Student: The target is a phage gp6-like head-tail connector protein. Its site mixes greasy helical side chains with polar loops and exposed backbone, so how does a nanobody cover the first while finding hydrogen bonds for the rest?

The target sequence is: MEFATLDEVKHHLRYDDNDHDKILKIYLQTATLLVKNYITDEITNEMLPVLKTATLLMTGYFDDNRNSENGAEFGNFLPAPVRQILSPYRTPTI

The starting nanobody is: EVQLVESGGGLVQPGGSLRLSCTTSTSFSRALIMGWYRQAPGKQRELVASIGIDGLTYYADSMKGRFTISRDNARNTVFLEMNNLTTEDTAVYYCNALVLLPGGRLRYYWGQGTQVTVSS

Predicted complex (target, then binder):
């Protein structure tokens, strides 16, 4: 289950053509996996808007990194804005 | 620490073929996105091809039909088959991977590069 559609990703990143659909699909699938792995709670319908936002933000980070390639480091965890919006759906580890 | 090791570069004549490979160090790390970039002398590094964990592929327009990316998830290895090479393909080729480490850490890694030289 993906939390956003390819069209939503394209709108978010302002793509008007289909030339990058395959790389954006790679980003979408990867972002979905990372968002799923980060939350610990069972997914509910009420969470879906937040999961979509987190997924779209992640695709933006991947797309920015693709074009710069100047040794950009993503960091050790998901970007802070993504972690912040997902935090209500994590049980802290002991 | 995760290390990416490229191999398979070398000197080849125009029209020739090469197969590059790149292996991550052994561990329970998961490579989510793997890919190949290249940098020719005096030019910016450019994406050649990417492959997602489920096998979806992307190729830059100039590489379509000539290059094939593939991966072996069991060995965390990515390959680039390059056919019909021209002198414009001369560059250092870099392996790149987005890796999910134990403990939930997420990081990009780069290989040191392997030289591909196409000369008549």
């Amino acid at each position: 289950m993906e939390f956003a559609t390819l069209d939503e990703v394209k709108h978010h990143l302002r793509y008007d053509d289909n030339d990058h659909d395959k790389i954006l699909k790679i980003y979408l699938q990867t972002a979905t996996l990372l968002v799923k792995n980060y939350i610990t709670d069972e997914i509910t319908n009420e969470m879906l808007p937040v999961l979509k936002t987190a997924t779209l933000l992640m695709t933006g980070y991947f797309d920015d990194n693709r074009n710069s390639e100047n040794g950009a480091e993503f960091g050790n965890f998901l970007p802070a804005p993504v972690r912040q919006i997902l935090s209500p759906y994590r049980t802290p580890t002991i | 620490e995760v290390q990416l090791v490229e191999s398979g570069g070398g000197l080849v004549q125009p029209g020739g073929s090469l197969r590059l490979s790149c292996t991550t160090s052994t561990s329970f790390s998961r490579a989510l996105i793997m890919g190949w970039y290249r940098q020719a002398p005096g030019k910016q590094r450019e994406l050649v091809a990417s492959i997602g964990i489920d096998g979806l592929t992307y190729y830059a327009d100039s590489m379509k039909g000539r290059f094939t990316i593939s991966r072996d998830n069991a060995r965390n290895t990515v390959f680039l088959e390059m056919n019909n090479l021209t002198t414009e393909d001369t560059a250092v080729y870099y392996c790149n991977a987005l890796v999910l480490l134990p403990g939930g850490r997420l990081r990009y890694y780069w290989g040191q590069g392997t030289q591909v030289t196409v000369s008549s």

Tutor: All structures and outcomes here are computed predictions, and none comes from an experiment. Residues are numbered sequentially along each chain, without an antibody scheme. Each step is compared with the working design, the best so far.

Student: What is your verdict on tryptophan in place of Tyr108 in CDR3: help, hindrance or neither?

Tutor: Neither, by prediction, so tyrosine stays. It rests against the target's Asn65 and Phe74, whereas tryptophan only grazes Asn65. A new contact between binder Arg45 and target Glu69 may offset the loss.

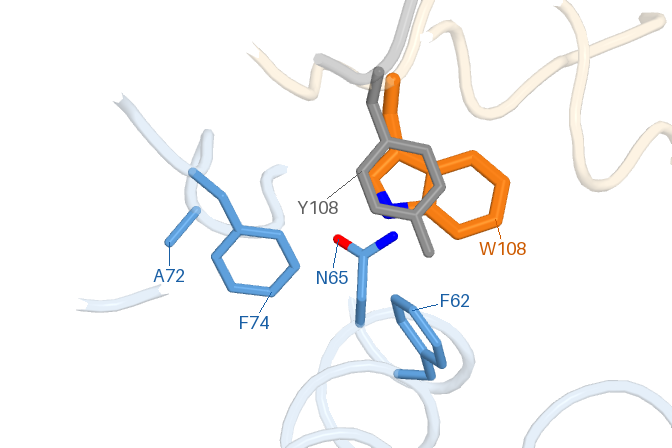
Tryptophan (orange) in place of Tyr108 (gray), with target Phe62, Asn65, Ala72 and Phe74 in blue. These views use one predicted model apiece and draw its polar contacts as dashes; some don't hold up in repeat predictions, and the text doesn't count them.

Student: Would you keep or drop glutamine in place of Ile33 in CDR1?

Tutor: Drop it; predicted binding suffers badly. Isoleucine sits against Ile26, Tyr27 and Thr30 on a target helix, and the variant has no reliable placement. A polar amide probably suits this largely nonpolar patch poorly.

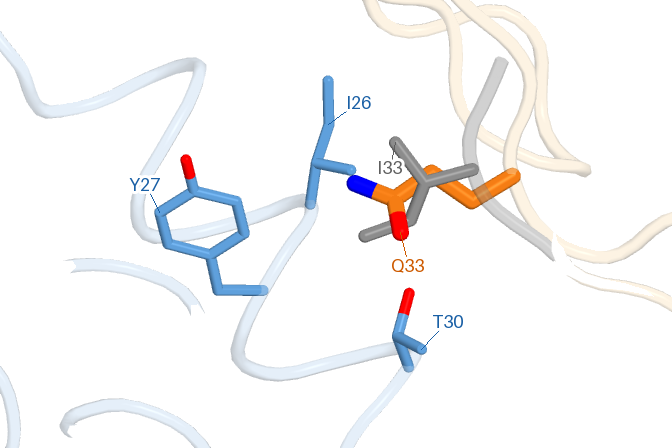
Glutamine in place of Ile33, with target Ile26, Tyr27 and Thr30.

Student: Would serine in place of Ile33 be expected to raise or lower binding?

Tutor: Lower it, most likely by a lot. Again no dependable arrangement emerges. With both a long and a short polar residue failing, I infer that this helical patch needs hydrophobic bulk.

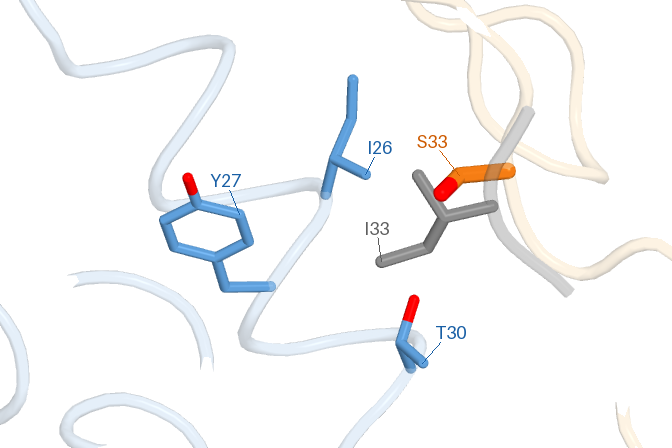
Serine in place of Ile33, with target Ile26, Tyr27 and Thr30.

Student: Does binding improve with aspartate in place of Gly52, alanine in place of Gly104 and proline in place of Arg105 together?

Tutor: No, predicted binding declines steeply. Originally Gly52 in CDR2 brushes target Ile26, while in CDR3 Gly104 skims target Asn76 and Phe77, and Arg105 leans on that asparagine. The variant cannot be placed with certainty. A buried charge or a stiffened loop could be responsible, but no single replacement can be blamed.

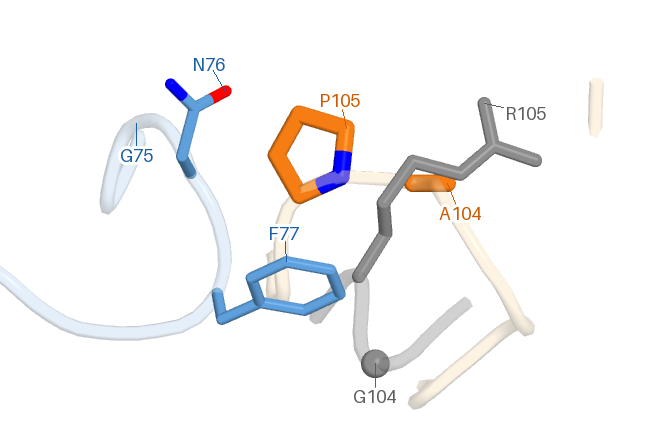
Proline in place of Arg105 and alanine in place of Gly104, with target Gly75, Asn76 and Phe77.

Student: Is asparagine in place of Arg107 bad news?

Tutor: No, good news: computed binding rises, and this becomes the working design. CDR3 trades a salt bridge to target Glu73 for glancing contact with Glu73, Phe74 and Asn76, while binder Gln44 gains a hydrogen bond to target Glu69. That exchange does not clearly explain the gain.

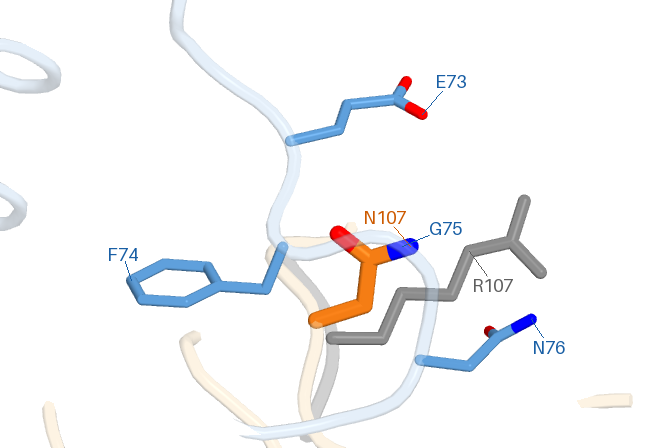
Asparagine in place of Arg107, with target Glu73, Phe74, Gly75 and Asn76.

Student: Is proline in place of Leu106 a help or a hindrance?

Tutor: A predicted hindrance. This CDR3 leucine lies against target Leu34 and Phe74 and shares a backbone hydrogen bond with Asn76. Proline keeps the greasy contacts and adds target Phe77, but the bond disappears, perhaps because proline lacks an amide hydrogen and constrains the loop. Binder Tyr108 also leaves target Asn65, and framework contacts rearrange.

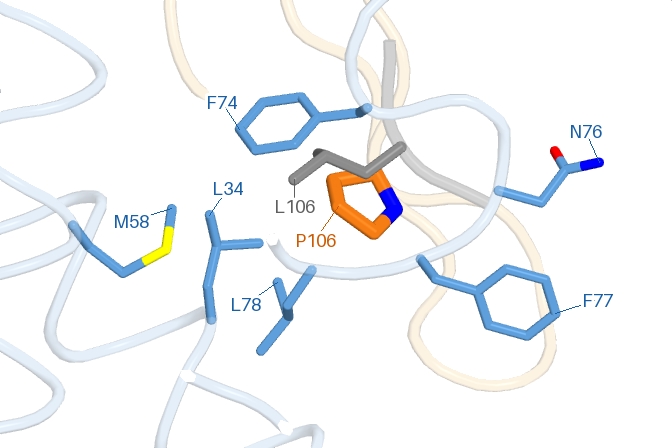
Proline in place of Leu106, with target Leu34, Phe74, Asn76 and Phe77.

Student: Keep or drop serine in place of Tyr58 in CDR2?

Tutor: Either way; modelled binding hardly shifts, so tyrosine remains. Its ring covers target His20, Lys22 and Ile23, and serine still reaches the last two, suggesting that the ring is dispensable. Elsewhere, one framework hydrogen bond gives way to another.

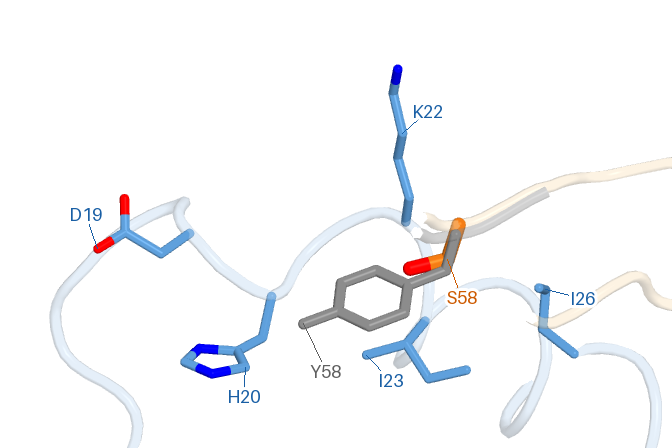
Serine in place of Tyr58, with target His20, Lys22 and Ile23.

Student: Would glycine in place of Tyr58 raise or lower binding?

Tutor: Lower it, the prediction says. Glycine only skims target Lys22, Ile23 and Ile26, and binder Asp54 stops nestling against target Gln29. Some side chain seems useful here, whether for contact or for steadying the backbone.

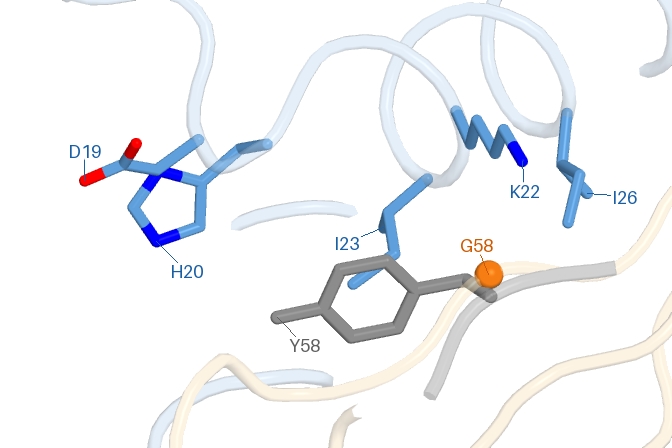
Glycine in place of Tyr58, with target Lys22, Ile23 and Ile26.

Student: Does binding improve with leucine in place of Asp54, glutamine in place of Asn96 and arginine in place of Asn107?

Tutor: Yes, predicted binding improves, and all three enter the working design. In CDR2, Leu54 gives up aspartate's hydrogen bond to target Gln29 and scarcely meets it. In CDR3, the longer Gln96 hydrogen-bonds to the backbone of target Arg66, where asparagine had no stable contact. The restored Arg107 regains its salt bridge to target Glu73 and bonds to the backbone of Asn70.

Framework Tyr37 and Arg45 also engage target Asn67, while binder Gln44 and Leu47 lose contacts. The credit belongs to the combination.

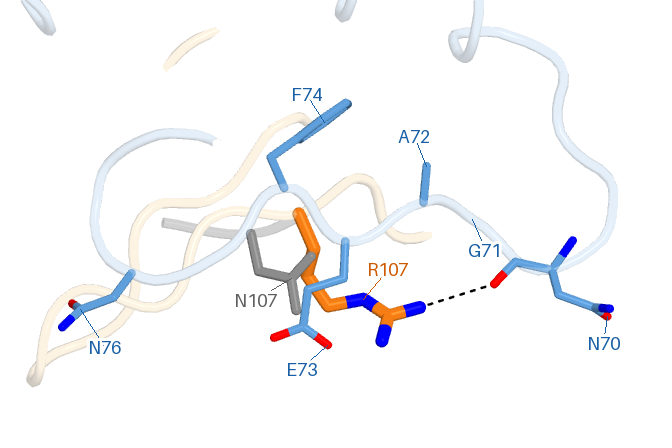
Arginine in place of Asn107, with target Asn70, Glu73, Phe74 and Asn76.

Student: Is isoleucine in place of Tyr58 bad news?

Tutor: Yes, computed binding suffers greatly. Isoleucine keeps target Lys22 and Ile23 and exchanges His20 for Ile26. Despite gains elsewhere, including a salt bridge from binder Asp61 to target Lys22, the framework loses its hold on target Asn67. Since serine is tolerated, the branched shape may be shifting the nanobody.

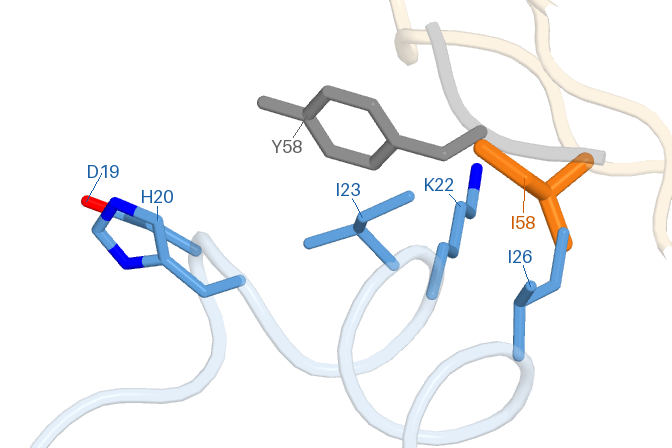
Isoleucine in place of Tyr58, with target His20, Lys22, Ile23 and Ile26.

Student: And your verdict on serine in place of Tyr58 in this newer working design?

Tutor: Neither help nor hindrance is predicted, and tyrosine stays. Serine loses target His20 but holds Lys22 and Ile23, and its hydrogen bond to the Ile23 backbone may compensate.

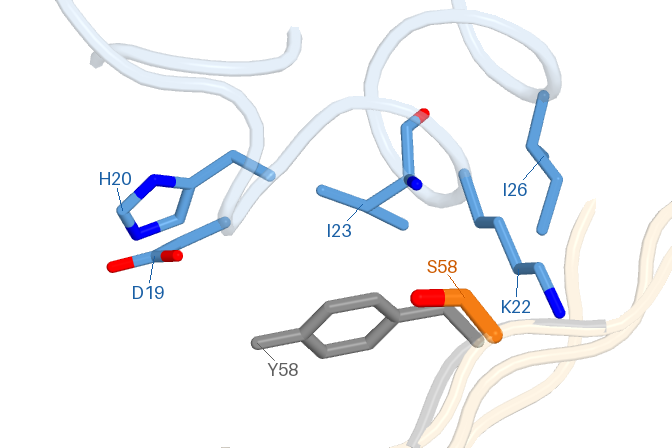
Serine in place of Tyr58, with target His20, Lys22 and Ile23.

Student: Would you keep glycine in place of Leu106?

Tutor: Drop it; expected binding falls sharply. Leucine now fits against target Leu34, Phe74 and Phe77, with backbone bonds to Phe74 and Gly75. Glycine retains only the Phe74 bond, and binder Leu98, Leu100 and Tyr108 each lose contact with a target phenylalanine. Leucine appears to organize a whole hydrophobic cluster.

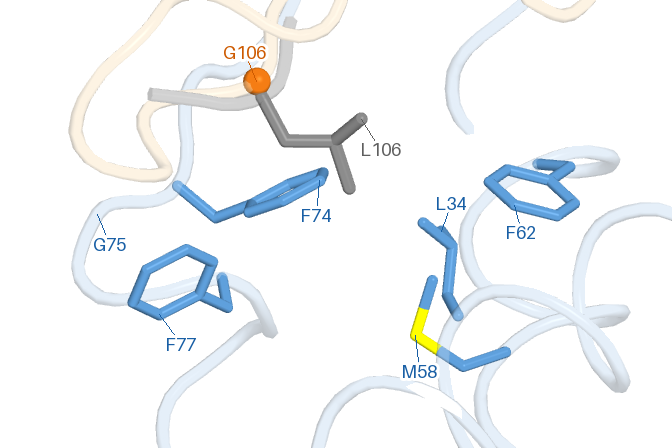
Glycine in place of Leu106, with target Leu34, Phe74, Gly75 and Phe77.

Student: Should leucine in place of Gly52 raise or lower binding?

Tutor: Lower it, and the predicted drop is large. Glycine lightly touches target Ile26, while the leucine variant finds no convincing fit. There is probably little room here, which would also agree with the earlier variant containing aspartate.

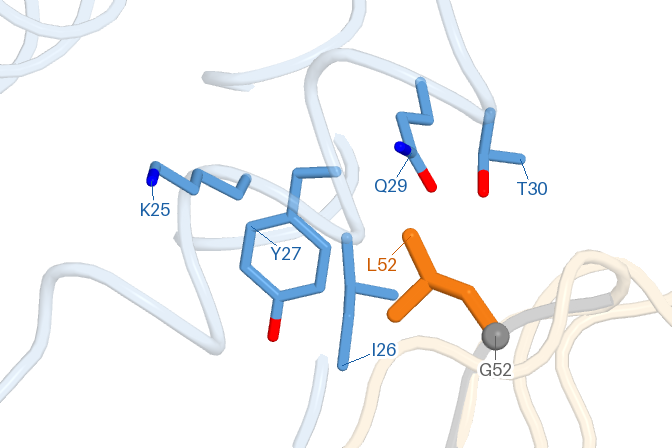
Leucine in place of Gly52, overlaid on the earlier design's pose, with target Ile26, Gln29 and Thr30.

Student: Does binding improve with threonine in place of Ile33, tyrosine in place of Ile53 and arginine in place of Tyr58?

Tutor: No, modelled binding declines severely. The binder's Ile33 and Tyr58 normally cover the target from His20 to Thr30, and its Ile53 grazes target Leu33. The variant has no trustworthy placement. Losing Ile33 is a plausible cause, given the earlier steps, but the effects cannot be separated.

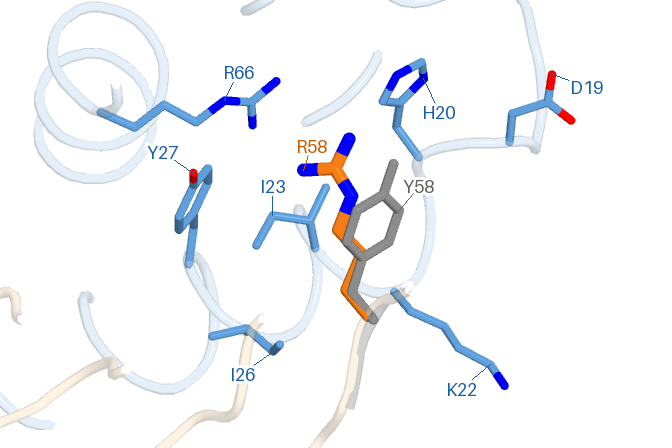
Arginine in place of Tyr58, overlaid on the earlier design's pose, with target His20, Lys22 and Ile23.

Student: Is isoleucine in place of Gly104 bad news?

Tutor: Yes, predicted binding suffers heavily. Glycine's backbone bonds to that of target Phe77. Isoleucine instead leans on target Tyr38, and the framework lets go of target Asn67. The loop may need glycine's small size or unusual backbone angles.

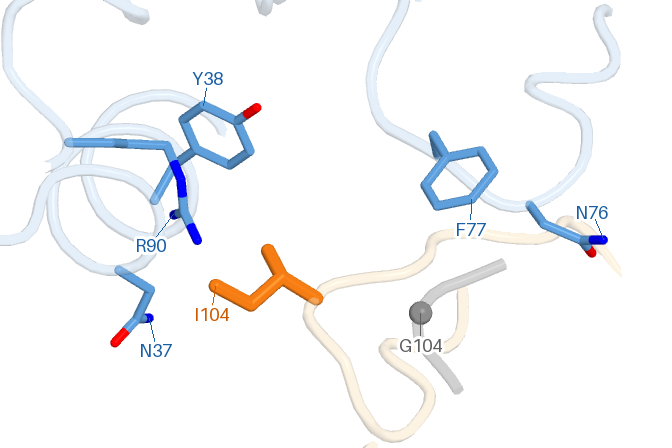
Isoleucine in place of Gly104, with target Tyr38, Asn76 and Phe77.

Student: Is aspartate in place of Leu101 a help, a hindrance or neither?

Tutor: A help, by prediction, so it joins the working design. Neither residue at this CDR3 position touches the target steadily, so the contacts do not explain the gain.

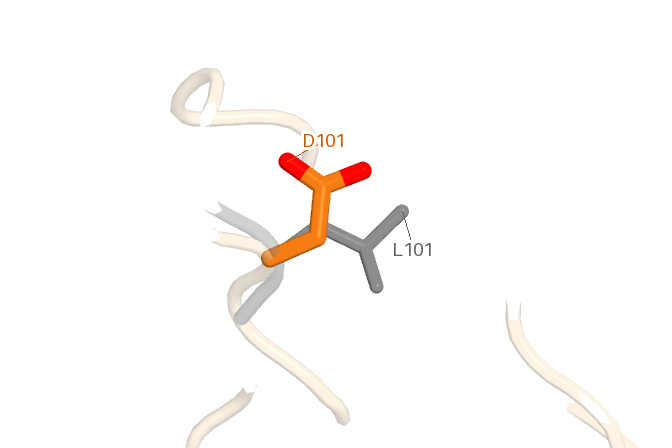
Aspartate in place of Leu101, with no target residue near enough to be drawn.

Student: Which design comes out best overall?

Tutor: The one carrying Leu54, Gln96 and Asp101, which is predicted to bind far better than the start and has a confidently modelled interface.

Its sequence is: EVQLVESGGGLVQPGGSLRLSCTTSTSFSRALIMGWYRQAPGKQRELVASIGILGLTYYADSMKGRFTISRDNARNTVFLEMNNLTTEDTAVYYCQALVLDPGGRLRYYWGQGTQVTVSS

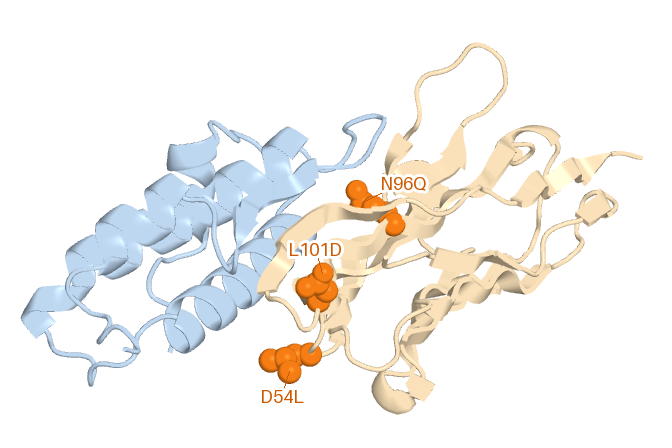
The final complex, with the target pale blue, the binder pale orange and side chains that differ from the start as orange spheres.

Student: So what does this target want from a binder?

Tutor: The predictions favor hydrophobic anchors: binder Ile33 on the target's Ile26, Tyr27 and Thr30, and binder Leu106 among its Leu34, Phe74 and Phe77. They favor glycine at binder positions 52 and 104, and a CDR3 free to pair with the target's backbone. Tyrosine or tryptophan serves at 108, and tyrosine or serine at 58.

At the polar edge, the favored design sets binder Gln96, Tyr37 and Arg45 against target Arg66 and Asn67. Binder Arg107 pairs with target Glu73, though asparagine does better in the starting background, and aspartate is preferred to leucine at 101. The predictions argue against polar residues at 33, bulk at 52 or 104, glycine or isoleucine at 58, and glycine or proline at 106.